This post follows one antibody Fv, a heavy and a light variable domain, as small sets of residues were replaced and each new design was compared with the best design so far. The target is a LacI family DNA-binding transcriptional regulator from an unclassified *Microbacterium*, and the stretch used here may be only one domain of it. Regulators of this family typically grip DNA through a small helical domain at one end of the chain.

Nothing here was measured: the structures are models, and each outcome is a computed judgment of how well the modelled interface holds together. Whether any of these designs binds in reality is unknown.

Target sequence: MSGERAPTIEDVATAAHVSRSTVSRVINHDPRVSFAVWEAVTRAIQELAYIPDPSAQALARRRGAAPGAEPDAGPV

Starting design: VH: DVQLQESGPGLVKPSQSLSLTCTVTGYSVTGYGPKNWIRQFPGNKLEWMGYIRNDGSTYYNPSLKSRISITRDTSKNQFFLQLNSVTTEDTATYYCAIWVVIQEYWGQGTLVTVSA VL: DIVLTQSPTIMSVSPGEKVTLTCSASSSSLSHRLYWYQQKPGSSPKVWIYSISRLASGVPARFSGSGSGTSYSLTISSMEAEDAASYFCLQWLSTPWTFGGGTKLELK

Folding the sequences together gives this model.
């Protein structure tokens, strides 16, 4: 499962049955998020081994992202 | 991999300002999770100082009142701490950290001594 | 501000003994917004237990967390030498986010 493609924030949202913006609020430590939502999202993050896109700045500049099967330490 | 590194002067005189830089590699300062400053006093007590969010909004610990400012430079992938009017009670190890809910990235910390 | 009180401040424990560290909140329920951190000398704190009871990645199964309302605990079922560290609780129910004063756990 984890070897096919890296999980996305949309995958977390789908698994937790919430919107993408709700996942963003959880990840950003918004205290107004209900306990039930927080638990569902954090469980989905853990189960999917979701790691926020650490190269979002570099990736945004390139658009069209490197082939997604292999993570790379490069600039993407 | 994600790395955070604090930098700045290790010695600051009372009444001056303390300025620190957190340089981030492997993660964007506009990415998810608040970008925090935390300090640890002699005696190990930890204090959360404040954060800047992915949208640039900030929140500061009221104990620091108007002395604190947290900013960022997205082109250099850095975020900054400024603490004004320091006293010897501000002597501490200062950490920068990005808290992404269940994954946290911390710098190694930098000691700042406030002394005449 | 929510004050977190950790006791004891220092605890010395022999290998194999059960360890229980406590964290008490000054307000009502933290609603699962309580984390535990481990810190070894010379290193930054590391999140160890999140959401009261869920172990961070790589944390040995001998660790557990529990609690509700204003009272929370971190337990080590059988003390090992590598567990000697300082442990802090953190609440993020309301800003400012606050840490407990810490418990230094020493190997006897």
């Amino acid at each position: 499962m984890s070897g096919e493609r890296a999980p996305t924030i949309e995958d977390v949202a789908t698994a937790a049955h919430v919107s993408r913006s709700t996942v963003s609020r959880v990840i950003n430590h918004d205290p107004r998020v209900s306990f039930a939502v927080w638990e569902a999202v954090t469980r989905a993050i853990q189960e999917l081994a979701y790691i926020p896109d650490p190269s979002a700045q570099a990736l945004a500049r390139r658009r069209g992202a490197a082939p997604g099967a292999e993570p790379d330490a490069g600039p993407v | 991999d994600v790395q955070l590194q604090e930098s700045g002067p290790g010695l600051v005189k009372p009444s001056q300002s303390l300025s620190l830089t957190c340089t981030v590699t492997g993660y964007s300062v506009t990415g998810y999770g608040p970008k925090n400053w935390i300090r640890q006093f002699p005696g190990n007590k930890l204090e959360w100082m404040g954060y800047i969010r992915n949208d640039g909004s900030t929140y500061y610990n009221p104990s620091l009142k108007s002395r604190i400012s947290i900013t960022r430079d997205t082109s250099k992938n850095q975020f900054f701490l400024q603490l004004n009017s320091v006293t010897t009670e501000d002597t501490a190890t200062y950490y920068c950290a990005i808290w992404v809910v269940i994954q946290e990235y911390w710098g190694q910390g930098t000691l700042v001594t406030v002394s005449a | 501000d929510i004050v977190l009180t950790q006791s004891p401040t220092i605890m010395s424990v022999s290998p194999g003994e059960k360890v229980t560290l406590t964290c008490s909140a000054s307000s009502s329920s933290l609603s699962h917004r309580l984390y535990w951190y481990q810190q070894k000398p010379g290193s930054s704190p590391k999140v160890w237990i999140y959401s009261i009871s869920r172990l961070a990645s790589g944390v040995p199964a001998r660790f557990s967390g529990s609690g509700s309302g204003t009272s929370y605990s971190l337990t080590i079922s059988s003390m090992e030498a590598e567990d000697a560290a300082s442990y802090f609780c953190l609440q993020w129910l309301s800003t400012p986010w606050t840490f407990g004063g810490g418990t230094k756990l020493e190997l006897k």

H: marks the heavy chain and L: the light chain, while target residues are called the target's. Numbering runs sequentially along each chain and doesn't follow an antibody numbering scheme. The starting design had no reliable placement on the target, so its contacts can't be described with any trust.

## H:E104D

H:E104 sits in CDR-H3, the most variable heavy-chain loop. The replacement kept the negative charge and shortened the side chain. No trustworthy contact could be assigned to the glutamate. Predicted binding was essentially unchanged, and the starting design remained the reference. The aspartate had no dependable placement either, so the contacts offer no explanation, though such a conservative swap might be expected to do little.

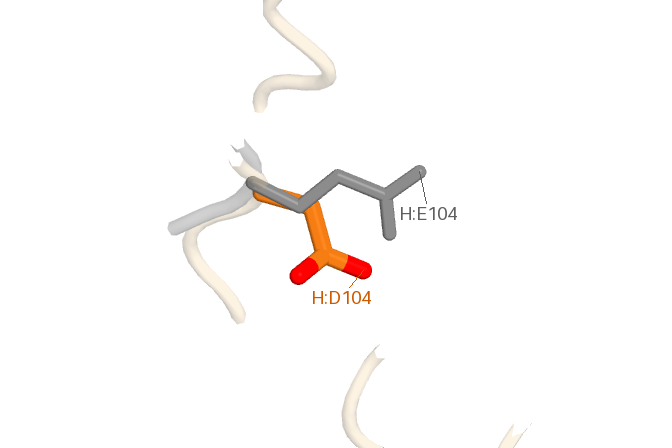
Close-up of H:E104D, with the old side chain in gray and the new one in orange; the target's residues, blue in these close-ups, are all too far away to be drawn. These views use one predicted model apiece and draw its polar contacts as dashes; only those that persist from model to model count as bonds in the text.

## H:Y32K, H:V101R and L:S31T

Three loops changed at once. In CDR-H1, an aromatic tyrosine became a charged lysine; in CDR-H3, a greasy valine became a charged arginine; in CDR-L1, serine became the slightly larger threonine. None of the old residues had a reliable contact to lose. The combination was disfavored by the calculation and was not carried forward. The new complex was just as poorly defined, so the loss can't be pinned on any one of the three.

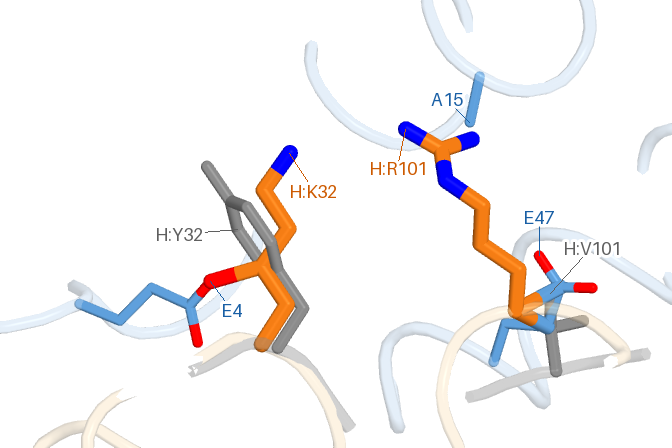
Close-up of H:V101R and H:Y32K, with the old binder laid onto the new pose and the target's E4, A15 and E47 drawn.

## L:R54K

L:R54 is in CDR-L2. Lysine keeps the positive charge but has a simpler end group, with fewer ways to hydrogen-bond. The arginine's own contacts were unresolved at this stage. The replacement underperformed in silico, and the starting design stayed in place. Since both residues are positively charged, charge alone is unlikely to account for the difference, and without a dependable pose the contacts don't settle it.

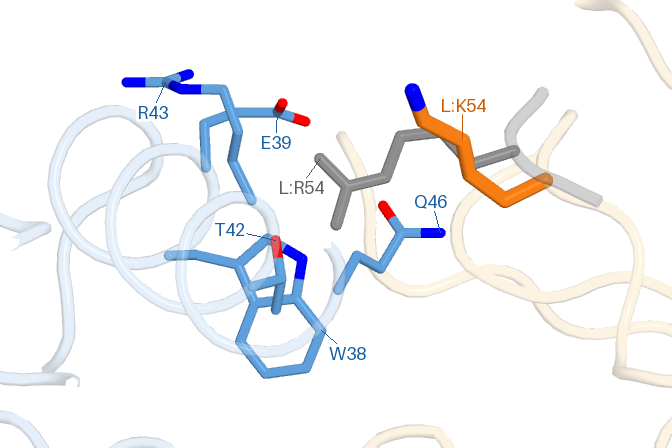
Close-up of L:R54K, with the target's W38, E39, T42, R43 and Q46 drawn.

## H:Y27G, H:G33R, L:S51L and L:L93I

This design changed four positions. In CDR-H1, H:Y27 lost its aromatic ring to glycine, while H:G33 gained a long, charged arginine. L:S51 in CDR-L2 went from small and polar to greasy, and L:L93 in CDR-L3 swapped one greasy side chain for another of similar size. No old contact was well defined. The set is expected to reduce affinity, so it was dropped. Its pose was also unreliable, and the four effects can't be separated.

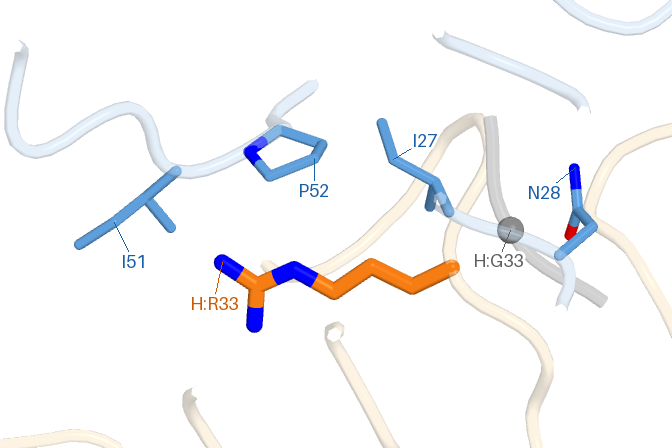
Close-up of H:G33R, with the target's I27, N28, I51 and P52 drawn.

## H:E104D, L:H32N and L:L93Q

The aspartate at H:104 returned, now with two light-chain replacements: histidine to asparagine in CDR-L1, and leucine to the polar glutamine in CDR-L3. The old residues still had no trustworthy contacts. This design outperformed the starting design in silico and became the best design so far.

L:N32 now lay against the target's F35 and E39 and hydrogen-bonded to E39, a plausible match for a small polar side chain. Neither H:D104 nor L:Q93 held a steady contact. H:E104D had made little difference alone, but the light-chain pair was not separated, so neither partner can claim the gain.

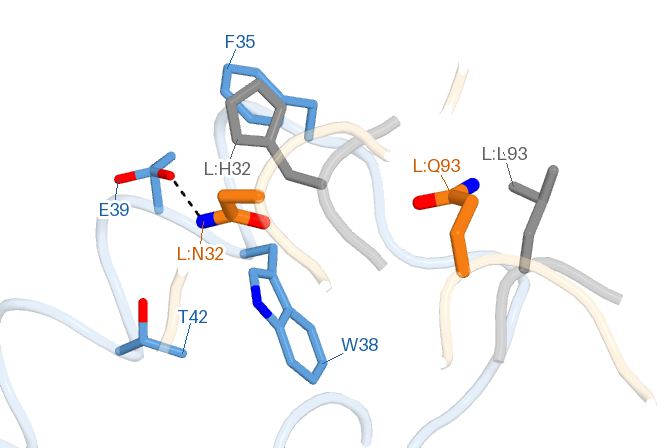
Close-up of L:H32N and L:L93Q, with the target's F35, W38, E39 and T42 drawn.

## H:Q103T

H:Q103, in CDR-H3, had only a glancing contact with the target's I51. Threonine is shorter and branched, though still polar. The calculation disfavored it, and the glutamine stayed. The new complex lost its reliable placement. So slight a contact doesn't explain that, and the cause remains open.

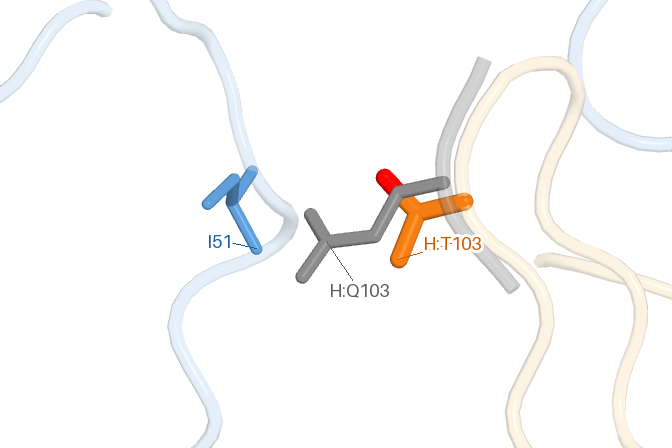
Close-up of H:Q103T, with the target's I51 drawn.

## H:R53N

In CDR-H2, the side chain of H:R53 hydrogen-bonded to the target's backbone at N28 and H29. Asparagine is shorter and uncharged but can still form hydrogen bonds. Predicted binding improved, and H:N53 was carried forward.

The modelled pose shifted. The asparagine side chain kept a hydrogen bond to the backbone of N28 and also rested against that residue. A compact polar group may suit this spot better than a long charged one.

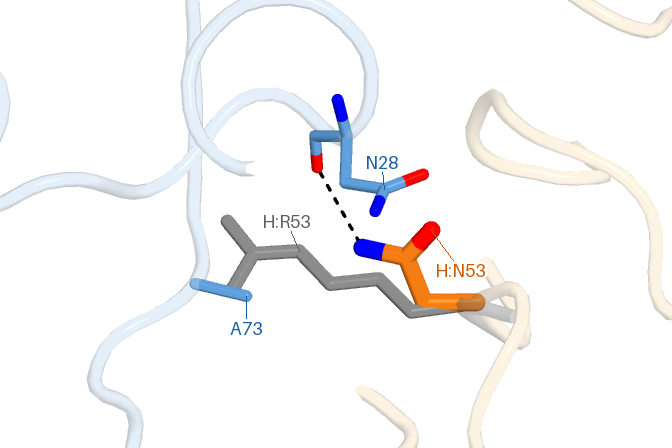
Close-up of H:R53N, with the old binder laid onto the new pose and the target's N28 and A73 drawn.

## H:G31I

H:G31 is in CDR-H1 and had no steady contact with the target. Isoleucine put a bulky, greasy side chain where there had been none. This brought a large predicted loss, and the glycine was kept. The new design had no dependable pose, so there are no contacts to blame; the added greasy bulk is a possible cause.

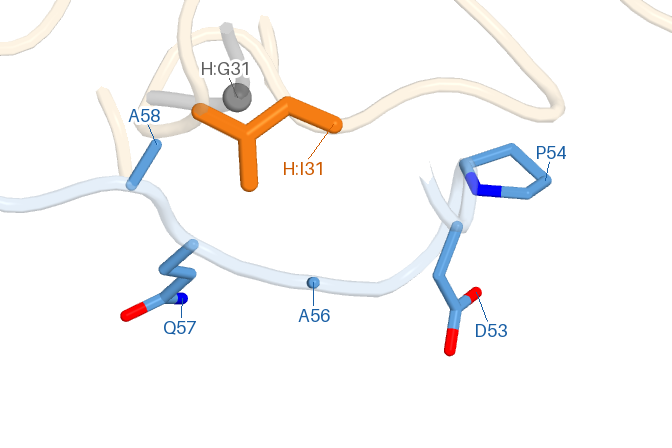
Close-up of H:G31I, with the variant laid onto the earlier design's pose and the target's D53, P54, A56, Q57 and A58 drawn.

## H:W99R

H:W99, in CDR-H3, only grazed the target's I27 and H29. Arginine exchanged a large aromatic side chain for a flexible charged one. Predicted binding was about the same, and the tryptophan stayed.

The arginine grazed the same two residues, but the pose moved around it. H:Y51 gained a hydrogen bond to the backbone of H29, L:R54 gained one to Q46, and H:V101 moved onto I45 while losing V26, W38 and T42. These gains and losses may have roughly cancelled.

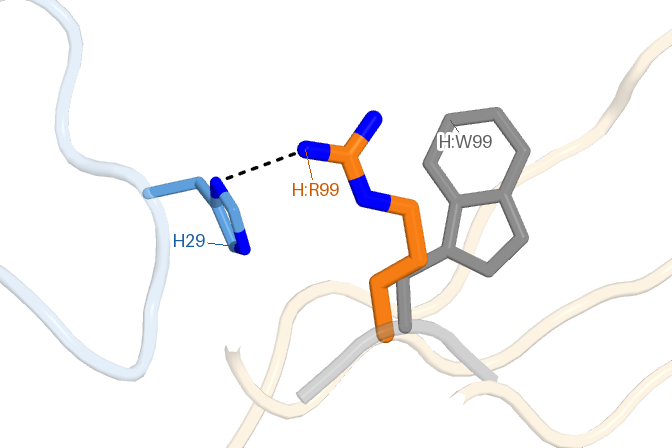
Close-up of H:W99R, with the target's H29 drawn.

## H:G31S

Position 31 changed again, this time from glycine to serine, a small polar residue. The glycine still had no steady contact. The replacement is expected to enhance affinity, and H:S31 joined the best design so far.

The serine hydrogen-bonded to the target's D53 and lay against it, a sensible pairing of a small polar group with an acid. The pose also shifted: H:D1 formed a salt bridge with R63, H:G26 paired backbone to backbone with A56, and H:Y27 settled on A56. H:N53 lost its hydrogen bond to the N28 backbone.

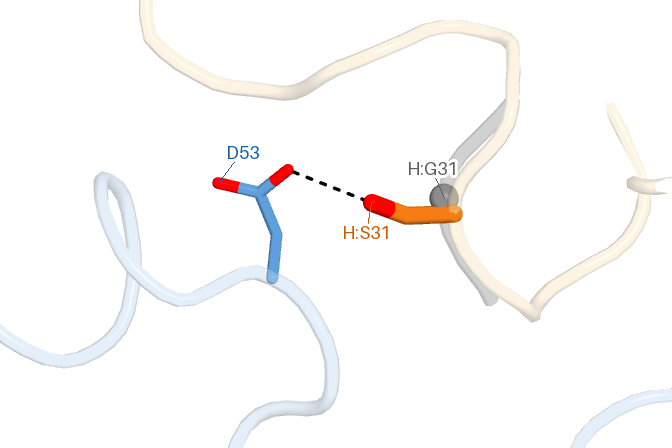
Close-up of H:G31S, with the old binder laid onto the new pose and the target's D53 drawn.

## H:N54W

H:N54, in CDR-H2, hydrogen-bonded to the target's N28. Tryptophan offered a far larger aromatic surface. The design fell far behind in silico, and the asparagine was retained.

H:W54 did lie against N28, but the pose shifted and the contacts of H:D1 with R63 and H:G26 with A56 disappeared. H:Y27 and H:S28 moved to P54, and H:Y32 gained a hydrogen bond to S24. The tryptophan's bulk may have cost more at the edges than it added locally.

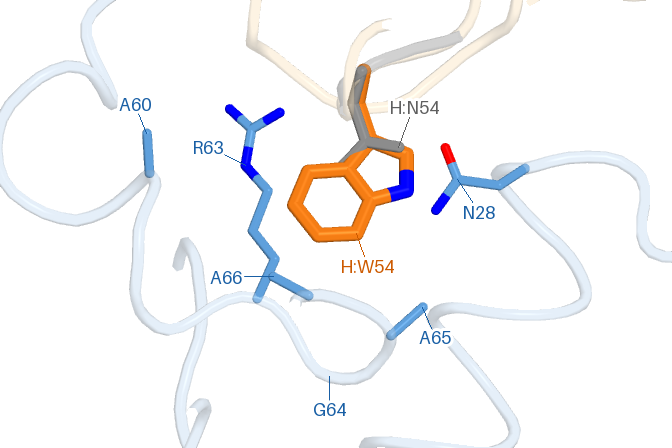
Close-up of H:N54W, with the old binder laid onto the new pose and the target's N28, A60, R63, G64, A65 and A66 drawn.

## L:N32H

This replacement restored the original histidine in CDR-L1. The asparagine had rested on the target's F35, W38 and E39 and hydrogen-bonded to E39. Predicted binding was practically unchanged, so the asparagine remained.

The histidine kept F35 and W38 but lost E39, and L:S51 lost its hydrogen bond to W38. Aromatic contact may have made up for the missing polar ones. Asparagine therefore looks acceptable here, not essential.

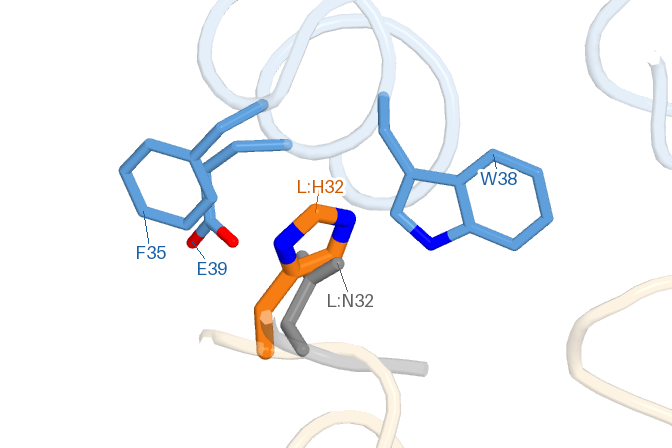
Close-up of L:N32H, with the target's F35, W38 and E39 drawn.

## H:V101K

H:V101, in CDR-H3, was nestled against the target's V26, I27, W38 and T42. Lysine brought length and a positive charge to this largely greasy setting. The result was a large predicted loss, and the valine stayed. No reliable pose survived. Burying a charge among greasy neighbors is usually costly, which may be the reason.

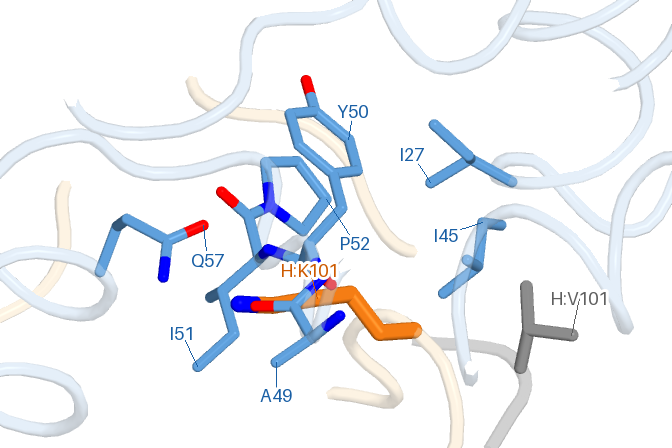
Close-up of H:V101K, with the variant laid onto the earlier design's pose and the target's I27, I45, A49, Y50, I51, P52 and Q57 drawn.

## H:Y32R

H:Y32, in CDR-H1, lay against the target's I9, S24, I27 and P52. Arginine is also long, but charged and not aromatic. Predicted binding was sharply reduced, and the tyrosine was kept.

The arginine still touched I9, S24 and I27, added N28 and hydrogen-bonded to S24. It also sat near the target's R20, however, and H:N54 lost its hydrogen bond to N28. Repulsion between the two positive charges is a likely contributor.

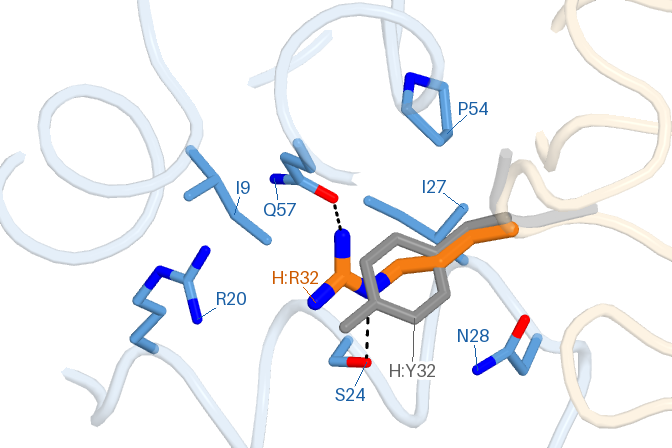
Close-up of H:Y32R, with the old binder laid onto the new pose and the target's I9, R20, S24, I27, N28, P54 and Q57 drawn.

## H:W99S, H:V100T, H:Q103T and L:W92T

Three CDR-H3 residues and one in CDR-L3 became small and polar. H:W99 had grazed the target's I27 and H29, H:V100 had rested on P52, and H:Q103 had no steady contact. L:W92 had lain against H29 and W38. Together the replacements were favored by the calculation, and all four were carried forward.

The heavy-chain contacts were much as before. L:T92 gave up W38 but hydrogen-bonded to H29, while L:R33 reached the backbone of D30 and L:Y35 settled on H29. L:Y50 lost its bond to Q46, and L:R54 its salt bridge with E39. Smaller side chains may have let the light chain fit more closely around H29, but the four effects were not separated.

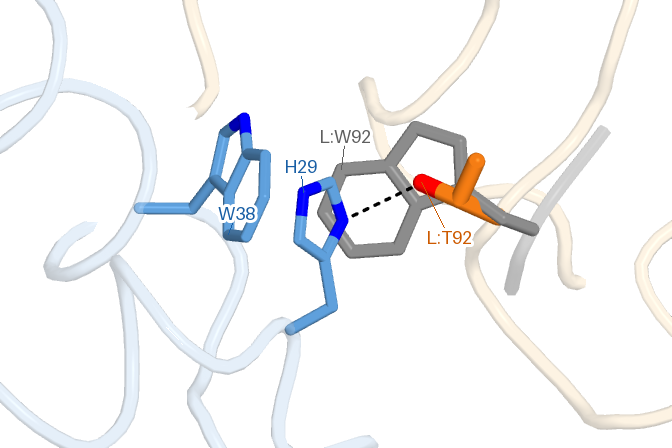
Close-up of L:W92T, with the target's H29 and W38 drawn.

## H:S31D, H:S99F and L:T92A

Serine became a negatively charged aspartate in CDR-H1, serine became phenylalanine in CDR-H3, and threonine became alanine in CDR-L3. H:S31 had hydrogen-bonded to the target's D53, H:S99 had only grazed I27 and H29, and L:T92 had hydrogen-bonded to H29. The set underperformed in silico by a wide margin and was rejected.

H:D31 now faced the like-charged D53, and L:A92 kept only a trace of contact with H29. H:F99 touched what the serine had. L:Y50 and L:R54 regained their bonds to Q46 and E39, yet the total still fell. Repulsion at D53 is a plausible factor, but the three changes came together.

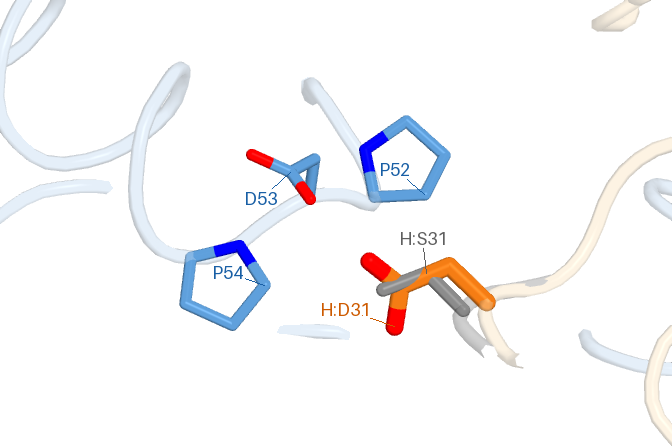
Close-up of H:S31D, with the target's P52, D53 and P54 drawn.

## The best design overall

The best design was the one that introduced H:W99S, H:V100T, H:Q103T and L:W92T. It also carries H:G31S, H:R53N, H:E104D, L:H32N and L:L93Q. It is predicted to be far better than the starting design, and its modelled interface is well defined.

Final design: VH: DVQLQESGPGLVKPSQSLSLTCTVTGYSVTSYGPKNWIRQFPGNKLEWMGYINNDGSTYYNPSLKSRISITRDTSKNQFFLQLNSVTTEDTATYYCAISTVITDYWGQGTLVTVSA VL: DIVLTQSPTIMSVSPGEKVTLTCSASSSSLSNRLYWYQQKPGSSPKVWIYSISRLASGVPARFSGSGSGTSYSLTISSMEAEDAASYFCLQTQSTPWTFGGGTKLELK

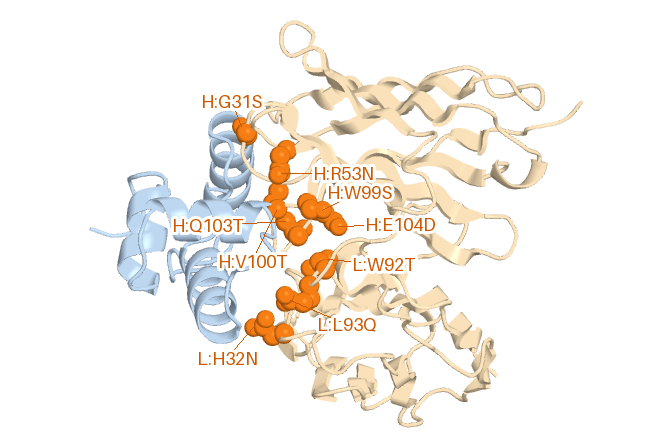
The whole final complex, with the target in pale blue, the binder in pale orange and the side chains that differ from the start as orange spheres.

## What this target wants from a binder

The predictions favor a greasy anchor in CDR-H3. H:V101 fits among the target's V26, I27, W38 and T42, with H:I102 beside it on I45 and Q46. Lysine at 101 was strongly disfavored, and arginine there appeared in a losing combination. Next to it, H:Y32 should stay aromatic: arginine fared far worse alone, and lysine was part of a losing set.

Around the target's N28 and D53, the predictions favor compact polar side chains. Asparagine suits H:53 and H:54, and tryptophan at 54 was costly. At H:31, serine beat glycine, while greasy bulk was strongly disfavored. Aspartate there is best avoided too, though it was tested only alongside other changes.

On the light chain, the modelled contacts center on H29 and W38. L:R33 bonds to the backbone of H29, D30 and V33, L:T92 bonds to H29, and L:Q93 reaches the backbone of P31. Polar side chains able to hydrogen-bond look suitable at these positions, although the value of threonine at 92 and glutamine at 93 was never isolated. L:R54 is worth keeping, since lysine did worse even before the pose was clear. L:32 is more forgiving, accepting asparagine or histidine.

Not every position needs a strong contact. H:99 tolerated arginine in place of tryptophan, and serine worked there as part of a winning set. H:Q103T lost alone but later belonged to a winning combination, a reminder that a replacement's predicted value can depend on the design around it.